# Reading the interface between a minibinder and an SRPBCC domain protein

A loop methionine marks this site on an SRPBCC domain-containing protein from Alphaproteobacteria. Just before it in the chain come a histidine and two acidic residues, and just after it a strand phenylalanine.

Target sequence: MPANPNATSSGYILDRPANTIRFERDFDGSPDQSFQAWTRPEHVTQWWDATGKPLLRCDIDLRVGGKFAFVAQDHPEMPFAGVYREIVPGERLIFDAIGAIGRVTWEKRGPGTHMVVEIACASAEQMEQFVQAGVHAGTSTTLDNLVRHLGKNEAALSA

Starting design, a 74-residue minibinder: SEEKRRAVARVEKRFDSSVGNANFFILQFKAERASPEGAGITEEDVEAFQALARRFLKKIEEDFERDLREALSQ

All structures here are models, and the effects on binding are computed from them, not measured.

That methionine is target M78. Binder helix 1 supplies most of the interface, while helix 2 lies against the target's D74–M78 stretch. Each mutant is built on and compared with the working design, the best so far, which is initially the starting sequence.

## S17Y/K59A

Binder S17, in helix 1, rests on target A50 and T51; binder K59, in helix 2, forms a salt bridge with target D74. Following S17Y/K59A, the complex shows impaired predicted binding. No reliable pose emerges, so crowding by tyrosine and loss of the bridge both remain possible causes.

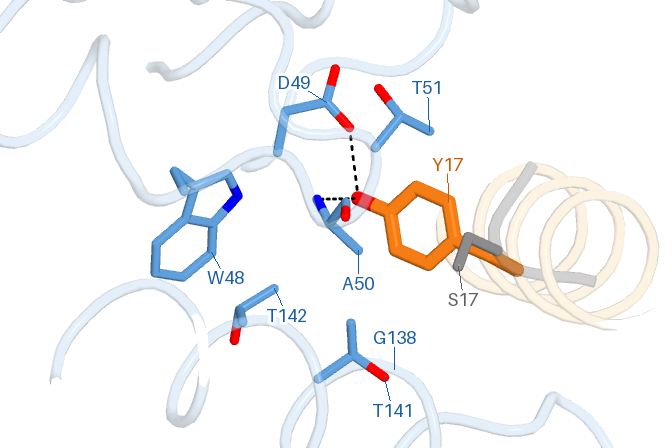
S17Y near target D49, A50 and T51, with the old side chain gray, the new one orange and target residues blue. Throughout, dashed lines are the polar contacts of just the one model drawn; the text follows the consensus of the predictions, so the two can differ.

## S17Y/S18N

The same tyrosine now accompanies a change at binder S18, which only grazes target T51. The prediction flags an affinity loss. The pose is uncertain; the shared tyrosine is a suspect, though never tested alone.

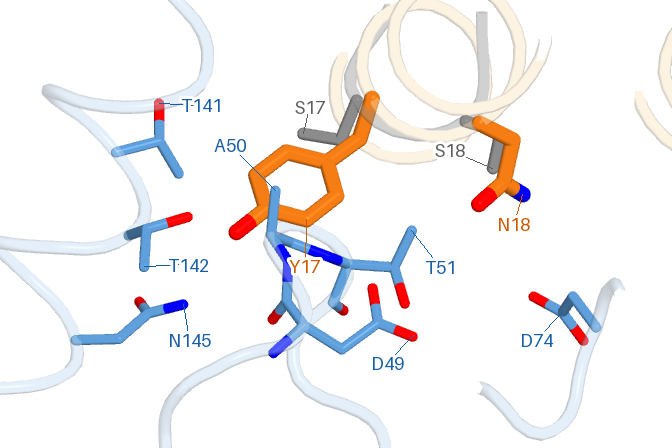
S17Y/S18N laid onto the earlier design's pose, near target A50, T51 and T141.

## L27W

Consider tryptophan for binder L27, which lies against the target's helical F130 and A133. Relative to the working design, computed affinity is lowered. The model cannot place this mutant confidently, but the indole may be too bulky.

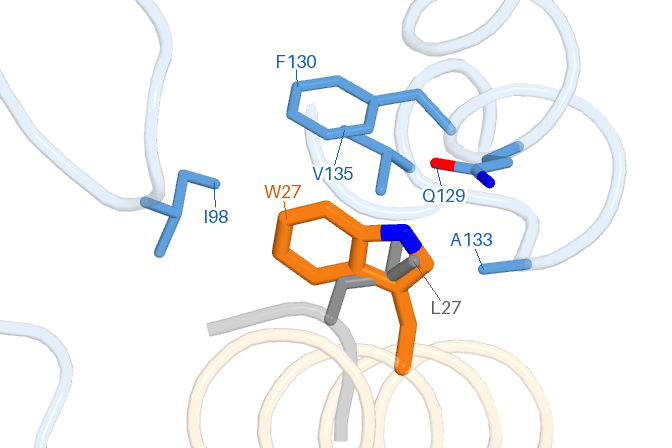
L27W beside target Q129, F130 and A133.

## F25H

Binder F25 leans on target M78. Once histidine is introduced, the design becomes a weaker binder in the model. There is no dependable pose, though a polar ring is plausibly a poorer partner for methionine.

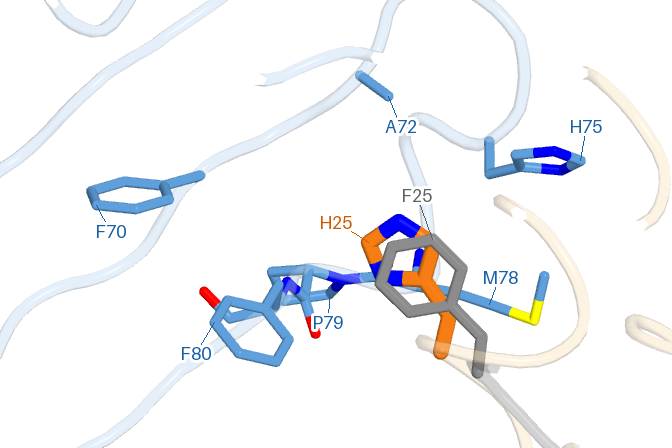
F25H near target H75, M78 and F80.

## N21G

Binder N21 hydrogen-bonds to target D49. Following N21G, predicted binding is impaired. The geometry is unresolved, but glycine has no side chain to make that bond and may also loosen helix 1.

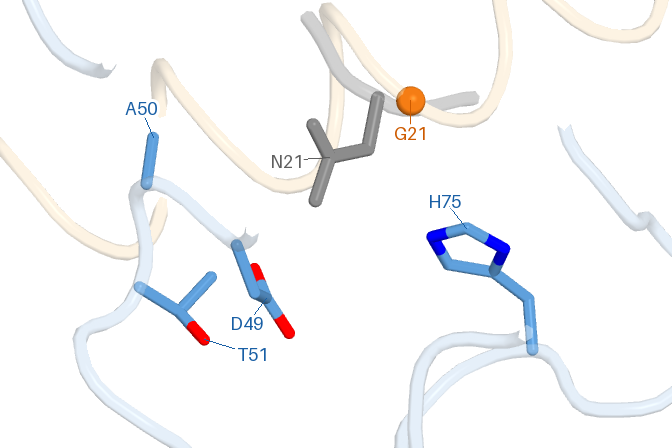
N21G beside target D49, A50 and T51.

## L27Y

Tyrosine replaces the binder leucine that meets target F130 and A133. This change is flagged for a predicted affinity loss. Although no firm pose confirms it, the tyrosine and tryptophan results together suggest limited room for aromatics.

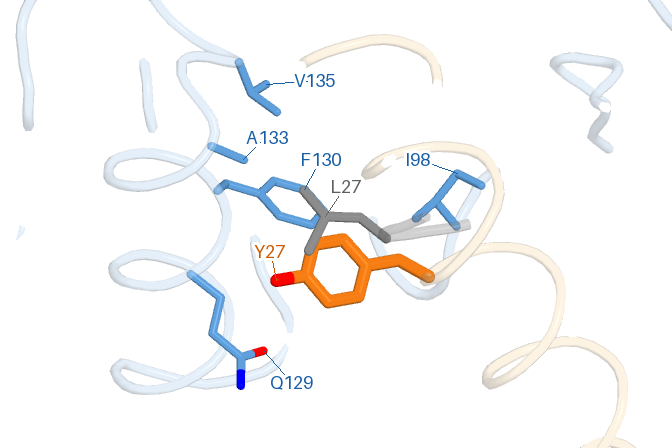
L27Y beside target F130, A133 and V135.

## S17Q/L52W

Here two binder residues grow: S17, against target A50 and T51, and helix 2's L52, against target E77 and M78. Modelled affinity falls below that of the working design. Without a trustworthy pose, neither change can be singled out.

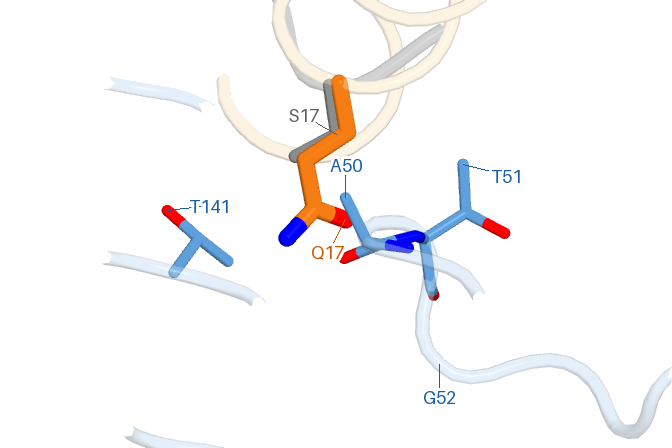
S17Q laid onto the earlier design's pose, near target A50, T51 and G52.

## N21Y

Binder N21, the partner of target D49, becomes tyrosine. With this in place, the binder is expected to hold more weakly. Its placement is uncertain, but losses with both glycine and tyrosine suggest that asparagine's reach and hydrogen bonding suit this spot.

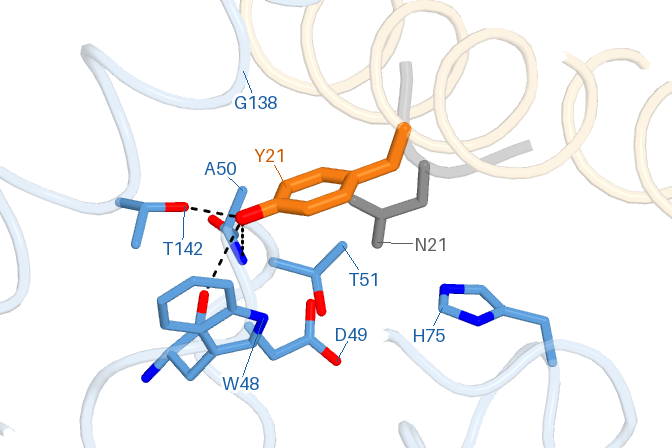
N21Y near target W48, D49 and H75.

## F56K

Binder F56, in helix 2, lies against target D74 and H75. Following F56K, the complex shows improved predicted binding, and this becomes the working design.

The lysine lies along target H75, hydrogen-bonds to it and to the D74 backbone, and forms a salt bridge with E77. A flexible cation probably suits this acidic loop better than a phenyl ring. Elsewhere, binder F25 and Q28 gain contact with target E77 and F80, respectively. Binder K59 loses its bridge to target D74, and binder K13 approaches the like-charged target R148.

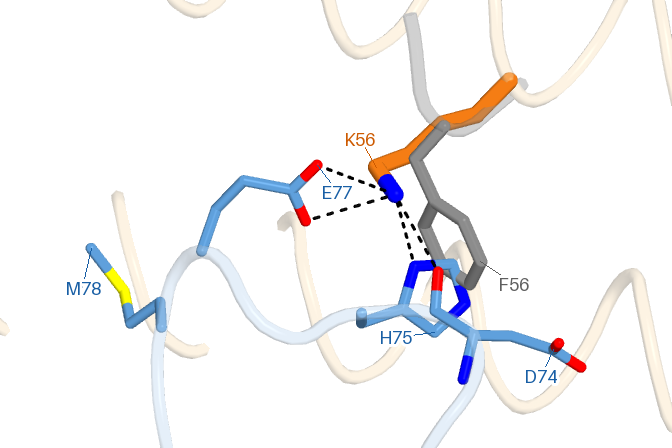
F56K beside target D74, H75 and E77.

## N21F/Q28D

Binder N21 bonds to target D49, while binder Q28 touches target M78, F80 and I98 and hydrogen-bonds to the P79 backbone. The prediction flags a large affinity loss. No convincing pose results. Neither new side chain would normally donate a hydrogen bond, so both may contribute.

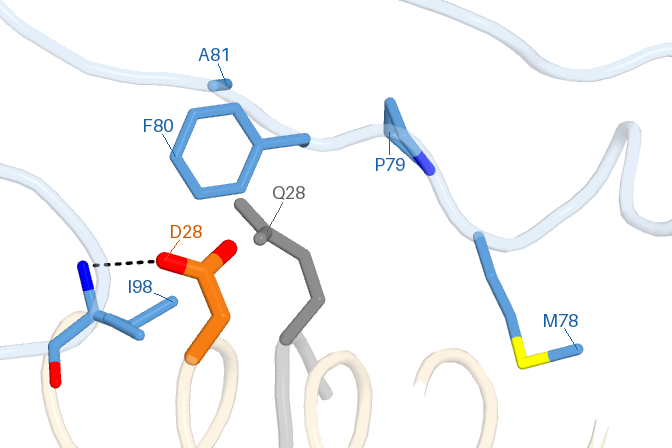
Q28D near target M78, P79, F80 and I98.

## K56D

Consider reversing the charge of binder K56, which engages target D74, H75 and E77. Computed affinity is lowered. Aspartate keeps the H75 contacts but loses the D74 backbone bond and the E77 bridge, supporting the idea that this loop prefers a cation.

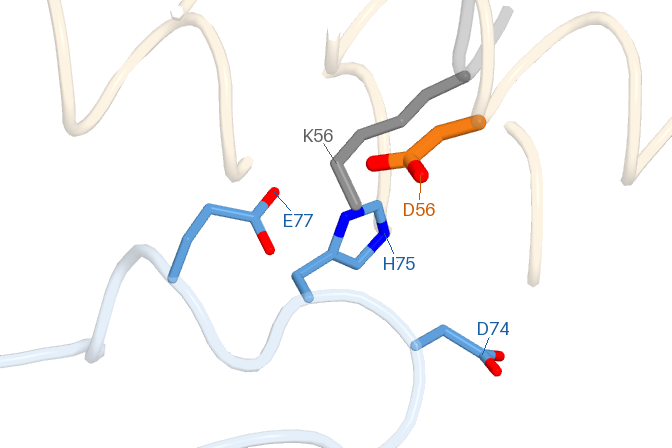
K56D beside target D74, H75 and E77.

## S17A/F25P

Binder S17 meets target A50 and T51, and binder F25 now covers target H75, E77 and M78. With both changed, the binder is predicted to be about as tight as before, and the working design stays.

The alanine touches target T141, and the proline retains target H75 and M78. Binder Q28 loses its backbone bond, while binder K13 bridges to target D144 and binder F49 reaches target E77. These gains may offset the losses, though proline usually strains a helix.

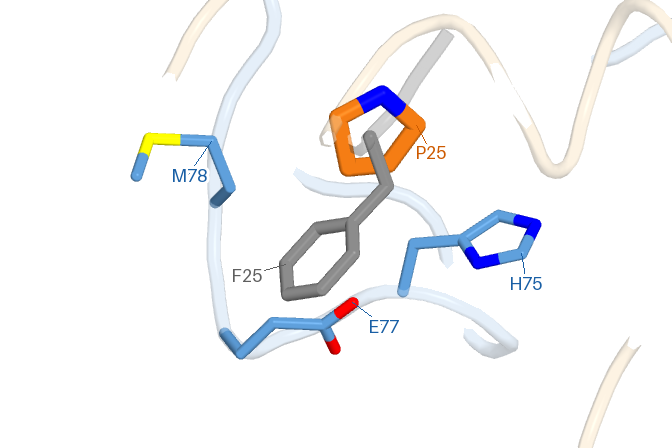
F25P near target H75, E77 and M78.

## A22L

Binder A22, in helix 1, scarcely reaches target H75. Following A22L, predicted binding is greatly improved, and the change is carried forward. Leucine settles against H75, probably filling space that alanine leaves empty, although binder Q28 loses touch with target I98.

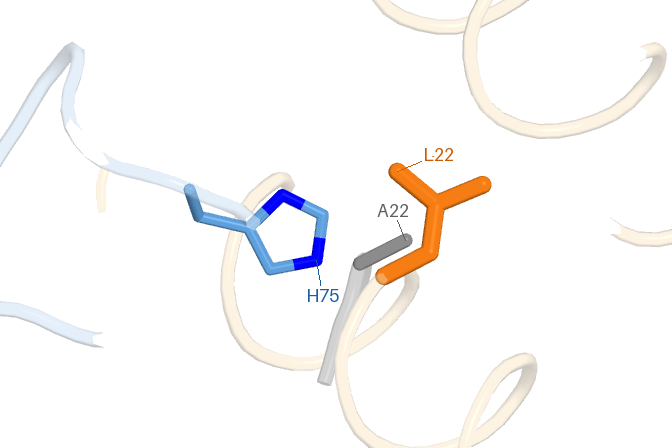
A22L beside target H75.

## F25R

Arginine replaces the binder phenylalanine lying over target H75, E77 and M78. The flag here is a large predicted affinity loss. Arginine bonds to the target M78 backbone and contacts M78, P79 and F80, but binder K56 loses its hydrogen bond to target H75. As with histidine, polarity beside the methionine seems costly.

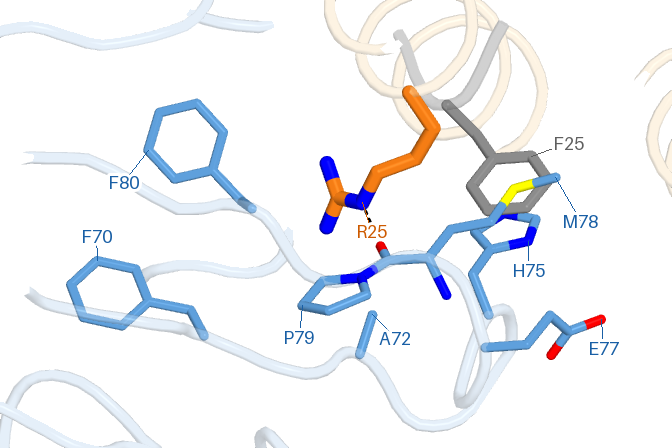
F25R among target H75, M78, P79 and F80.

## R14Q

Take binder R14, in helix 1, which has no lasting target contact. With glutamine there, modelled affinity is essentially neither raised nor lowered, and the change is not kept. Glutamine merely brushes target T51, consistent with a peripheral position.

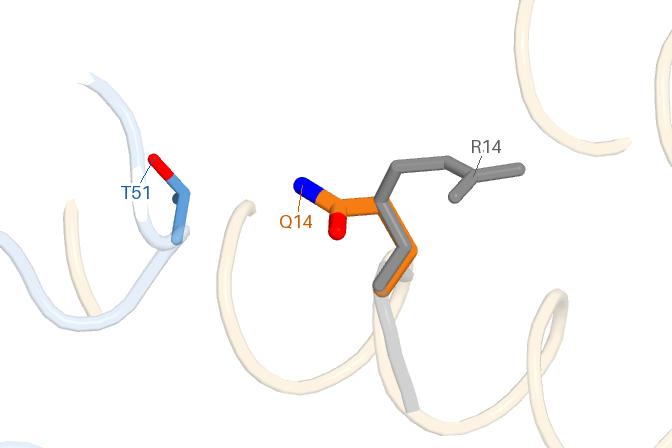
R14Q near target T51.

## R10E/Q28A

Binder R10 makes no steady contact; binder Q28 meets target M78 and F80 and bonds to the P79 backbone. Once both change, the design becomes a far weaker binder in the prediction. Glutamate finds no partner, and alanine only skims target M78 and I98. Losing the glutamine is the likelier cause, but the charge reversal cannot be excluded.

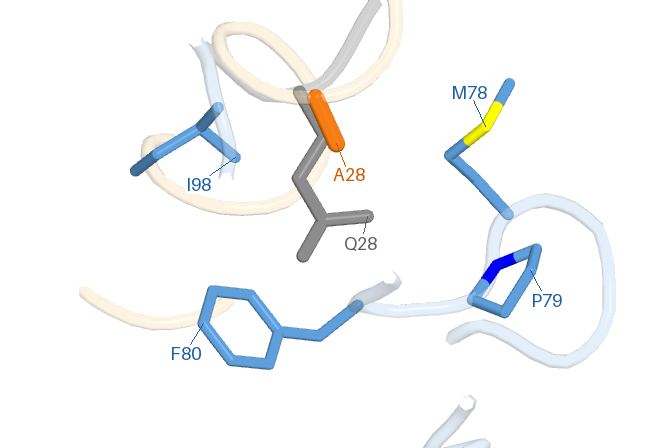
Q28A near target M78, P79, F80 and I98.

## F24M

Binder F24 nestles against target F80, I98 and V135. Following F24M, computed binding is impaired. Methionine touches the same residues, so the contacts do not explain the loss; a rigid ring may simply fit better.

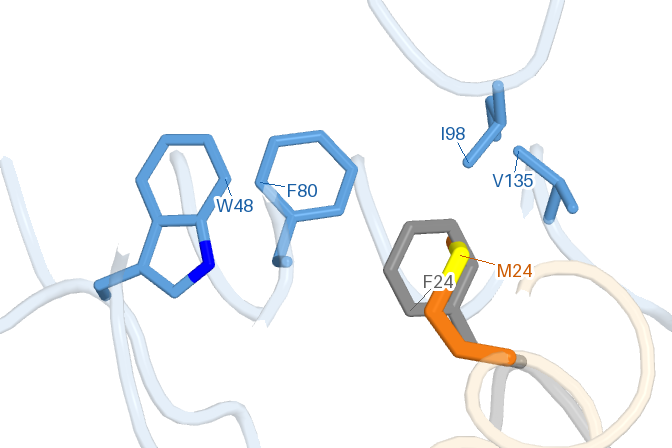
F24M among target W48, F80, I98 and V135.

## A31I/E32L

Late in helix 1, binder A31 touches target I98, while binder E32 has no consistent partner. The prediction flags an affinity gain, and both changes are kept. Isoleucine spans target I98 and F130, and leucine just reaches target M78. Added hydrophobic burial is a reasonable explanation, though neither change is isolated.

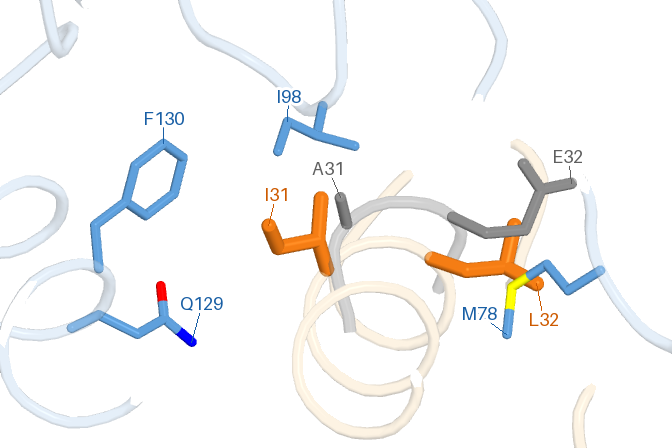
A31I/E32L near target M78, I98 and F130.

## A22L/A31I/E32L/F56K

These changes together give the best design of the series, with a confidently modelled interface and far better predicted binding than the start.

Final sequence: SEEKRRAVARVEKRFDSSVGNLNFFILQFKILRASPEGAGITEEDVEAFQALARRKLKKIEEDFERDLREALSQ

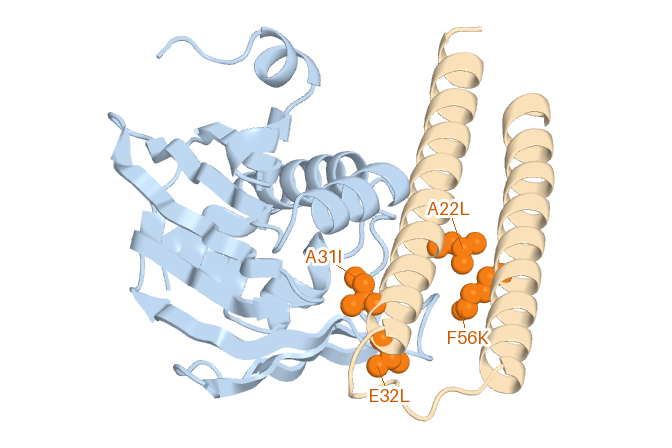
The final complex, with the target pale blue, the binder pale orange and the side chains changed from the start as orange spheres.

## What this target wants from a binder

The predictions favor a largely hydrophobic face on binder helix 1: leucine at 22 against target H75, phenylalanine at 24 against target F80, I98 and V135, and leucine at 27 against target F130 and A133. Binder position 25 does best with a nonpolar residue beside target M78, and binder I31 and L32 are favored as a pair.

The preferred polar residues each have a specific partner. Binder N21 bonds to target D49, binder Q28 to the target P79 backbone, and binder K56 to the acidic loop around target H75. The case for Q28, like that for a small residue at binder 17, rests on double mutants.

The predictions argue against large aromatics at binder 27, glycine or aromatics at 21, methionine at 24, histidine or arginine at 25, and an acid in place of the lysine at 56. Extra bulk looks most useful where a binder alanine can grow into an aliphatic side chain that reaches nearby target surface.